Shaping a nanobody against a bacterial glyoxalase

Let's begin with a methionine. It sits in a loop of our target, a bacterial glyoxalase, followed by a pair of glycines and close to a patch of beta strands. Our binder is a nanobody. Every structure and binding outcome I describe is computed by a model, and none is measured in an assay.

Here is the target: MAKAKSAVPAGLHTVTPQLTLENAAQSIEWYKKALGAEEISRATGPDGKILHADLKIGNSHIYVNDAMMGGKGPKSLGGSPASFWIYVEDSDSVFNRAVAAGGRVADGPMGKMQDQFWGDRAGSLKDPEGYTWTIATRKEDLTPQEMKQRQDEWMKSSASRQPTHA

Here is the starting binder: QVQLQESGGGLVQAGGSLRLSCAASGTTVIILGAGWYRQAPGKERELVAGIPRNSGINYADSVKGRFTISRDNAKNTVYLQMNSLKPEDTAVYYCAVVVGLDGSGPTLGLYWGQGTQVTVSS

Computed backbone of the complex, before any changes:
């Protein structure tokens, strides 16, 4: 057996998310269509369950597996405490493709694809399993002063949340 | 190849106890997840107790407080301690494990035991 060439394998980064899914085979197809995922490998059990799959999205990887041994995914849990931010060249294109493939636009101010005050063009959606993905393209790099000014303006436009004068 | 050896089943009176064991052998393996399932005649196989890869130990409602799943990683063995047994616990019990296999990166295998009969008489 050969000694590893590197402690961190080429093409991987220090952190790789691992997602438990309740229908991983179907979700892999959605990740391919919606997010441009490339399936690197999959390991299946005799019953067709996905024990482990390695998906590449841009320069990063995610690992996915079916819920087994009493494990649960977001569907059974009623949501996920973690969400994913991905940066892509054209967030409108990826977002529209993800919705067309069956993703659902998330509720609230982060759902709709739009220019956000901090310089991203971003929107958020739920995948079929219920994980949240924010799909973003960095459009502007802001100074601290520009950031504060935009945040203050955003707070004013959201005055219904602080209705002292409404 | 990974092989599972189940033991500990048998006939027991209601209120009694049994300890099931499931030893994994073959190659050097690491158990990443484990579960005990049971199937009574005419019923679907159901999870009894599980140690999932990435969440906490869980139990079927019908066995909570009576059954305990555990594992001994040094022996590559998974256990099910069954206390306060009832006639409705009568079933074939199956061990299942997810293991890391060597030889080609993050390769995983799912293995099932052959089953061991547990019969609880009243």
């Amino acid at each position: 057996m050969a000694k590893a060439k590197s402690a961190v394998p080429a093409g991987l980064h220090t952190v790789t998310p691992q997602l438990t899914l309740e229908n991983a085979a179907q979700s892999i197809e959605w990740y391919k269509k919606a997010l441009g995922a490339e399936e690197i490998s999959r390991a299946t059990g005799p019953d067709g369950k996905i024990l482990h799959a390695d998906l590449k999205i841009g320069n990063s990887h995610i690992y996915v597996n079916d819920a087994m041994m009493g494990g649960k995914g977001p569907k059974s849990l009623g949501g996920s405490p973690a969400s994913f931010w991905i940066y892509v060249e054209d967030s409108d294109s990826v977002f529209n493709r993800a919705v067309a493939a069956g993703g659902r636009v998330a509720d609230g101010p982060m759902g709709k694809m739009q220019d956000q005050f901090w310089g991203d063009r971003a929107g958020s959606l739920k995948d079929p399993e219920g994980y949240t993905w924010t799909i973003a393209t960095r459009k502007e790099d802001l100074t601290p002063q520009e950031m504060k000014q935009r945040q203050d303006e955003w707070m004013k436009s959201s005055a219904s949340r602080q209705p002292t004068h409404a | 190849q990974v092989q599972l050896q189940e033991s500990g089943g048998g006939l027991v009176q209601a209120g009694g106890s049994l300890r099931l064991s499931c030893a994994a052998s073959g190659t050097t393996v690491i158990i990443l997840g484990a579960g005990w399932y049971r199937q009574a005649p005419g019923k679907e196989r159901e999870l009894v107790a599980g140690i999932p890869r990435n969440s906490g130990i869980n139990y079927a409602d019908s066995v909570k407080g009576r059954f305990t799943i555990s594992r001994d990683n040094a022996k590559n063995t998974v256990y099910l301690q069954m206390n306060s047994l009832k006639p409705e616990d009568t079933a074939v019990y199956y061990c299942a494990v997810v293991v890391g296999l060597d030889g080609s990166g993050p390769t995983l295998g799912l293995y099932w035991g052959q089953g061991t009969q547990v019969t609880v008489s009243s």

Numbering runs sequentially along each chain, with no antibody scheme. Our methionine is the target's M69, which starts out against the binder's framework and CDR3. Every edit is to the binder, and each variant is built from and compared with the best design so far, which I call the template.

We start with P52L and L108W. P52, in CDR2, rests on the target's G71, and L108, in CDR3, on its L51 and H52. The way I see it, the pair is a predicted loss for binding. The model cannot place this variant reliably, so we have no contacts to read, though crowding is plausible.

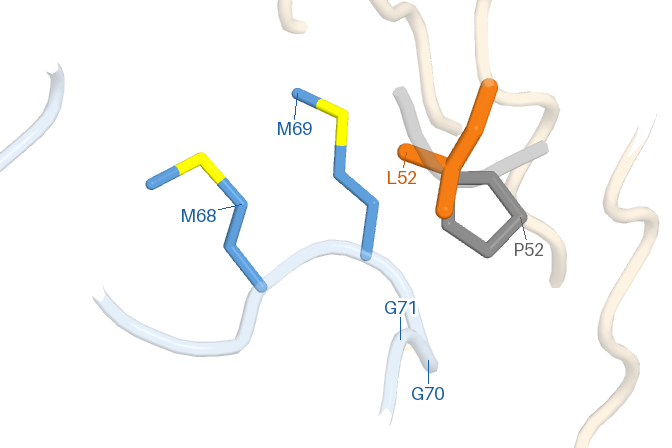
P52L beside target residues M68 to G71, with the old side chain gray, the new one orange and the target's residues blue. The close-ups each come from a single predicted structure, whose polar contacts are dashed; the text goes by what most predictions agree on, which may be fewer bonds.

Now take R53F and A96W. R53, in CDR2, hydrogen-bonds to the backbone of the target's L51, while A96, in CDR3, grazes its M69. Against the target, this variant is predicted to perform worse than the template. Its placement is also uncertain. Phenylalanine cannot make arginine's bond and tryptophan may not fit, but I cannot separate the two.

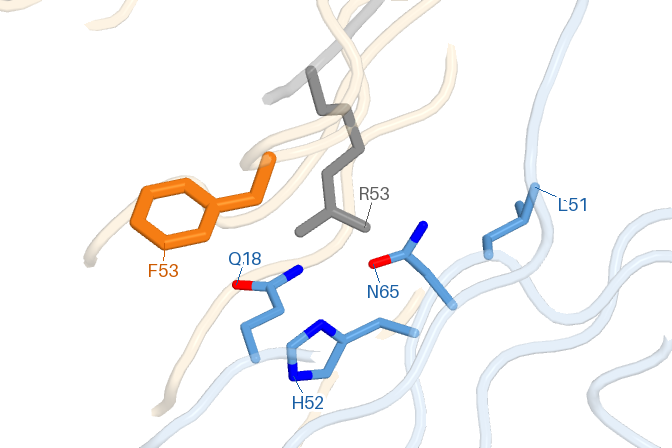
R53F with the target's Q18, L51, H52 and N65.

Consider G33A and G105L. G33, in CDR1, brushes the target's M69, and G105, in CDR3, has no lasting contact. Predicted engagement of the target intensifies, so this becomes the template. L105 now lies against the target's H52, probably burying surface that glycine left open. A33 still only brushes M69, while the binder's Y37 trades a hydrogen bond to that methionine's backbone for packing.

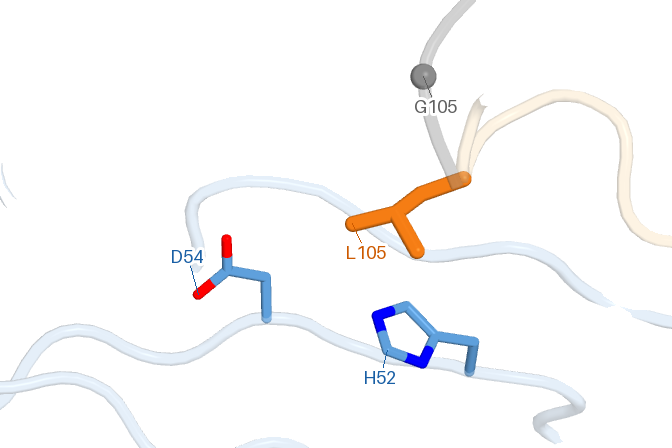
G105L near the target's H52 and D54, with the old binder laid onto the new pose.

Next come R53I, N58A, P106A and T107N. In CDR2, R53 bonds to the target's L51 backbone, and N58 to its M69 and G70 backbone. In CDR3, neither P106 nor T107 holds a contact in this template. If these edits are introduced, binding is expected to improve, and we keep them all. I53 leans on the target's N65, A58 stays against G70, and A106 skims S41 to A43, while N107 stays clear. The binder's V98 gains packing with M69 as Y37 and L108 lose some of theirs. Apparently those backbone bonds are dispensable here.

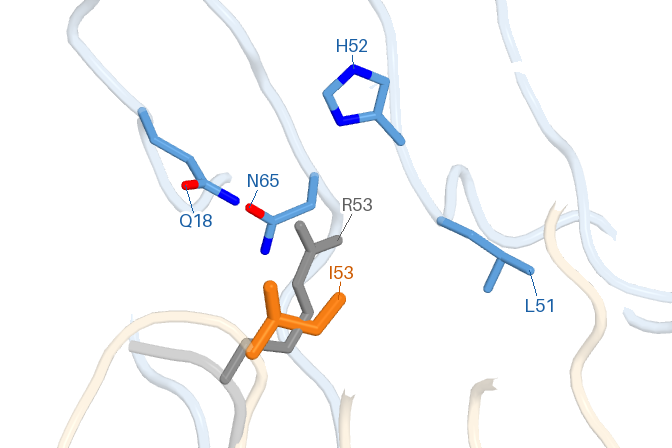
R53I with the target's Q18, L51, H52 and N65.

Within CDR3, we try V97I and L108F. V97 grazes the target's M69, and L108 covers its A43 and L51. The model marks this variant as affinity-lowering. I97 changes little, while F108 reaches the target's H52 and the binder's L105 loses hold of it. The ring may simply displace a useful neighbor.

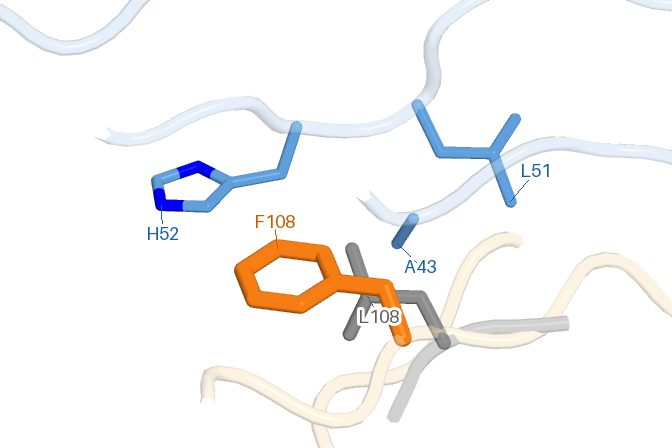
L108F with the target's A43, L51 and H52.

Now we have S55Q and L110F. S55, in CDR2, lightly meets the target's G71, and L110, in CDR3, sits on its P46 and L51. Relative to the template, the pair strengthens the predicted association, and both edits carry forward. Q55 hydrogen-bonds to the target's T20 and K72 backbone and lies along G71, while the binder's N54 switches its bond from T20 to Q18. F110 keeps leucine's partners and adds M68 and M69. Both likely help through reach, one toward polar groups and the other across a greasy patch.

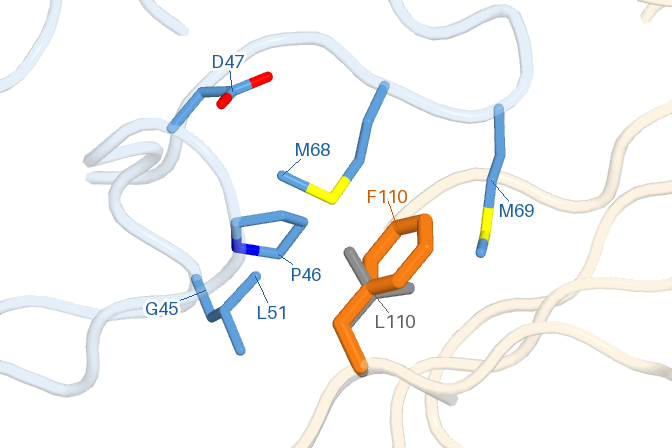
L110F with the target's P46, L51, M68 and M69.

Turn to P52M and A58T, in CDR2. P52 nestles against the target's G70 and G71, and A58 against G70. I read this as a predicted loss for binding. M52 exchanges G70 for M68, T58 bonds to the G70 backbone, and the binder's I53 leaves the target's N65. Perhaps the added bond cannot make up for disturbed packing.

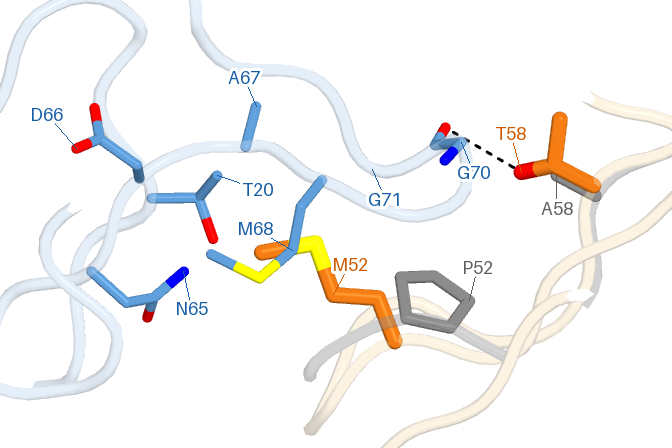
P52M and A58T with target residues including N65, M68, G70 and G71.

P52F changes that same proline on the target's glycines, and comes with A106H, where alanine skims its S41 to A43. This variant is predicted to perform far worse than the template. The pose shifts, with F52 on the target's M68 and M69, and H106 touching its L12 and bonding to its D54. The binder's N54 swaps the target's Q18 for T20, which Q55 releases. I suspect the larger side chains push the binder out of register.

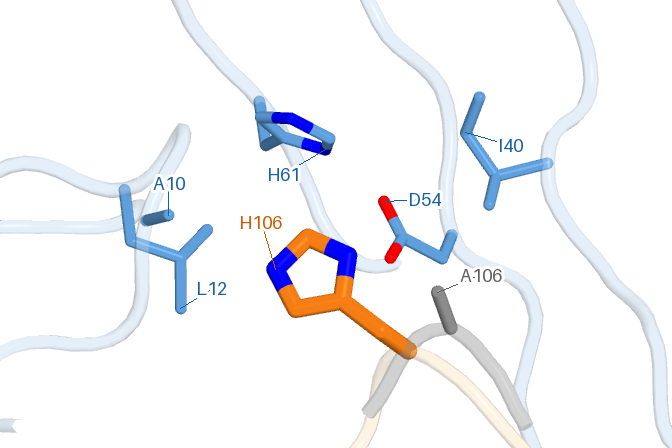
A106H near the target's L12 and D54, with the old binder laid onto the new pose.

What about G35L in CDR1 and G50F in CDR2? Both glycines just touch the target's M69. Predicted engagement wanes sharply. The binder adopts a different pose, with both new side chains on the target's L51, and F50 also on M68. The glycines probably leave room that the methionine needs.

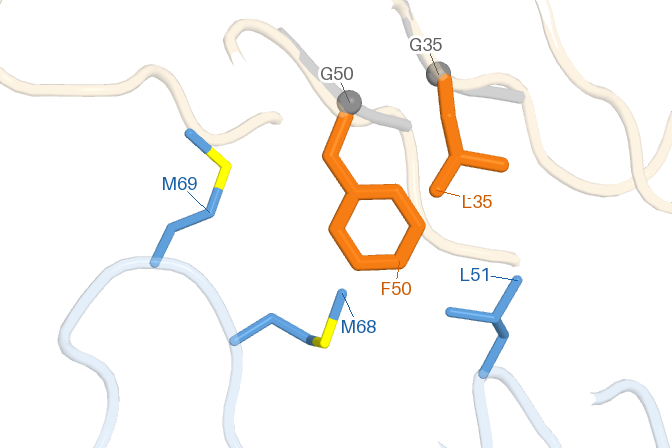
G50F and G35L near the target's L51, M68 and M69, with the old binder laid onto the new pose.

Take I51V and F110W. The binder's I51, in CDR2, grazes the target's M69, and F110 spans its P46, L51, M68 and M69. With these edits, binding is expected to stay about the same, so the template stands. V51 still grazes M69, and W110 keeps those partners and adds K49. The binder's I53 moves from N65 to M68. Phenylalanine may already cover the useful surface.

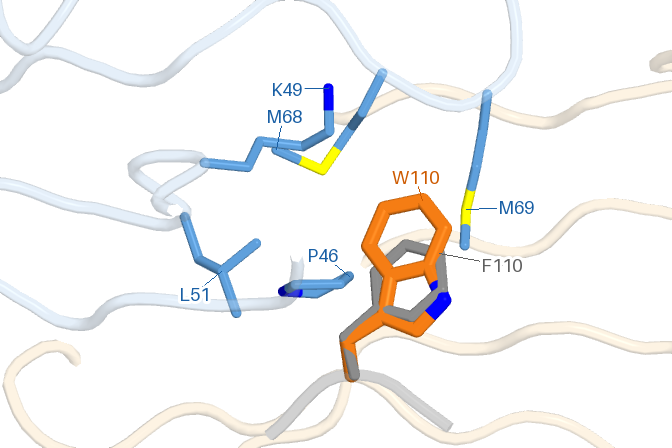
F110W with the target's P46, K49, L51, M68 and M69.

Here are N54T, Q55H, V98Y and A106Q. N54 bonds to the target's Q18, Q55 to its T20 and K72, V98 lies on its L51 and M69, and A106 skims S41 to A43. The model classes this variant as strongly affinity-lowering. T54 touches Q18 without bonding, and H55 and Q106 make no stable contact. Y98 bonds to the target's D47, but the binder's P52, L105 and F110 each lose packing. The likely cost is a dismantled polar network plus crowding.

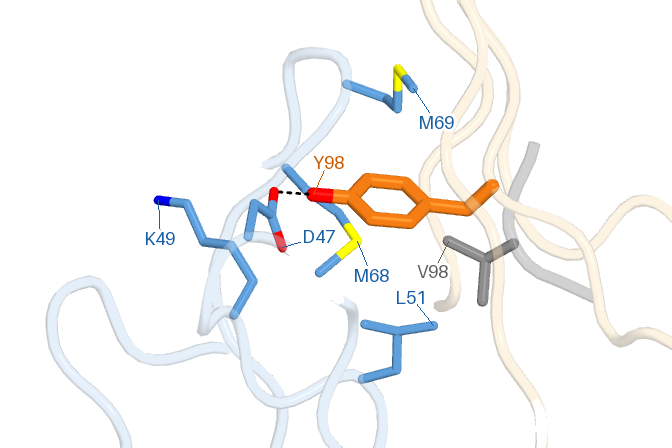
V98Y with the target's D47, K49, L51, M68 and M69.

Now consider N54G and L105P, where N54 bonds to the target's Q18 and L105 rests on its H52. Relative to the template, the predicted association is essentially unaltered, and we keep neither edit. G54 lets go of Q18, P105 still meets H52, and the binder's L108 joins it there. Either the Q18 bond matters little or the new packing offsets it.

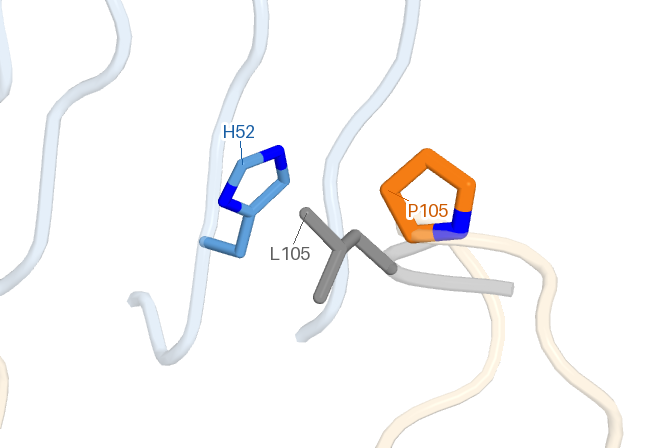
L105P with the target's H52.

We move to P52I, A96R, V98I and L105M. On the target, P52 meets G70 and G71, A96 brushes M69, V98 meets L51 and M69, and L105 meets H52. As I see it, this is a large predicted loss. No trustworthy pose emerges. A charged arginine beside the methionine is one suspect, and losing the proline is another.

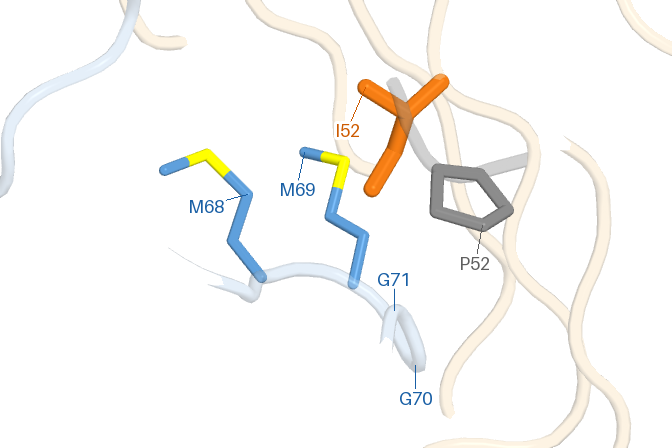
P52I beside target residues M68 to G71.

Then come G35Q, I51L, L108F and F110Y. The binder's G35 and I51 graze the target's M69, L108 covers its A43 and L51, and F110 spans its hydrophobic patch. This variant is predicted to perform far worse than the template. The model settles on no dependable arrangement. Added bulk or polarity near the methionine could be responsible.

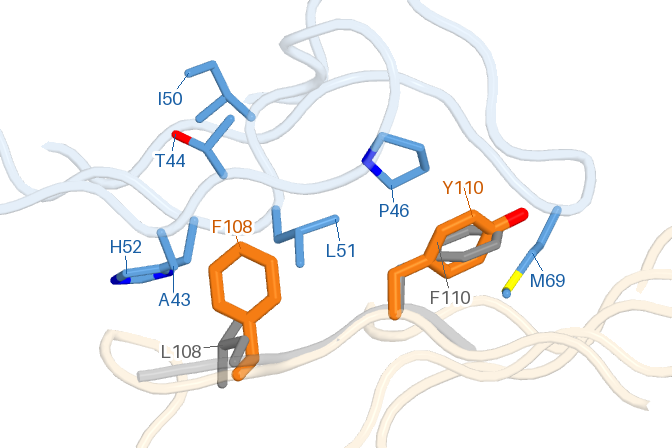
F110Y and L108F near the target's A43, P46, L51, H52 and M69, with the variant laid onto the earlier design's pose.

Look at L32Y and G109E. L32, in CDR1, has no persistent contact, and G109, in CDR3, brushes the target's L51. Predicted engagement intensifies, and this becomes the template. Neither new side chain gains a contact, so the contacts offer little explanation. The binder's L105 does pick up the target's Y63 as L108 leaves A43, perhaps because CDR3 settles differently.

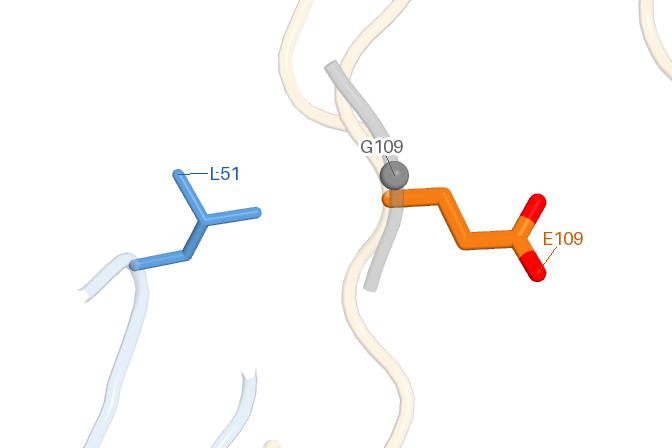
G109E with the target's L51.

Now try Q55S and L105P. Q55 bonds to the target's T20 and K72 backbone, and L105 lies on its H52 and Y63. If these edits are introduced, binding is expected to weaken. S55 only skims G71 and K72, and P105 keeps H52 but not Y63. Since L105P appeared earlier in a neutral pair, I suspect the lost glutamine bonds, although leucine now has more to lose.

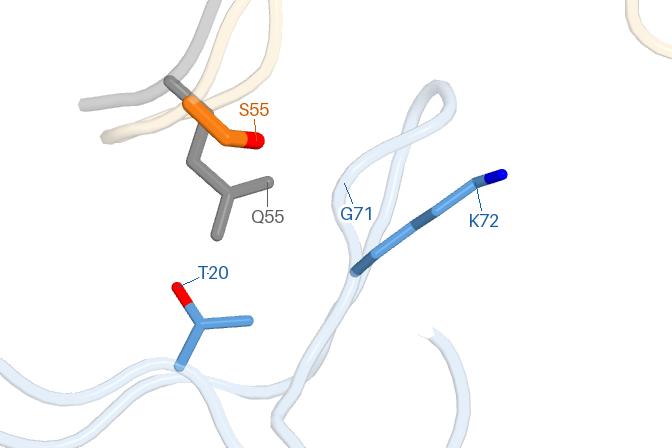
Q55S with the target's T20, G71 and K72.

The best design therefore carries L32Y, G33A, R53I, S55Q, N58A, G105L, P106A, T107N, G109E and L110F. It is predicted to bind far better than the start, with a confidently modelled interface.

Here is its sequence: QVQLQESGGGLVQAGGSLRLSCAASGTTVIIYAAGWYRQAPGKERELVAGIPINQGIAYADSVKGRFTISRDNAKNTVYLQMNSLKPEDTAVYYCAVVVGLDGSLANLEFYWGQGTQVTVSS

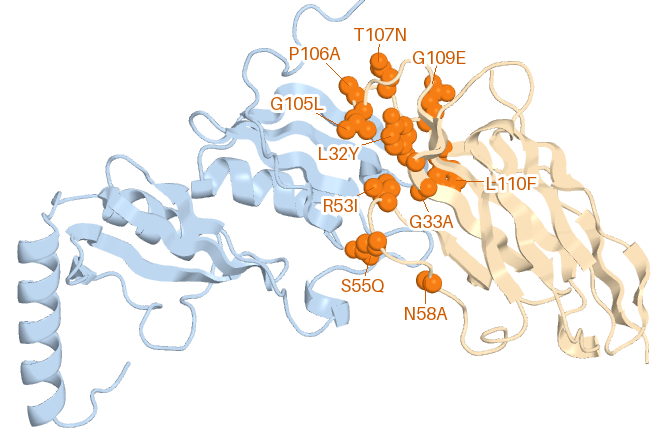
The whole final complex, with the target pale blue, the binder pale orange and side chains that differ from the start as orange spheres.

So what does this target want? Edits always came in groups, so I am inferring their individual roles. The predictions favor hydrophobic cover for the target's P46, L51 and M69, supplied by the binder's L47, V98, L108 and an aromatic F110, with L105 against the target's H52 and Y63. Along the target's glycine loop they favor the binder's compact P52 and A58, with I53 nearby on the target's N65. They also favor a long polar side chain, Q55, reaching the target's T20 and K72 backbone, while the bond from N54 to the target's Q18 looks more negotiable.

What they disfavor is bulk where the fit seems close. Every variant that replaces the binder's P52, enlarges its G35, G50, A96 or V98, or puts an aromatic ring at 108 is predicted to bind worse. The modelled preference is to leave the methionine its room and add reach around it.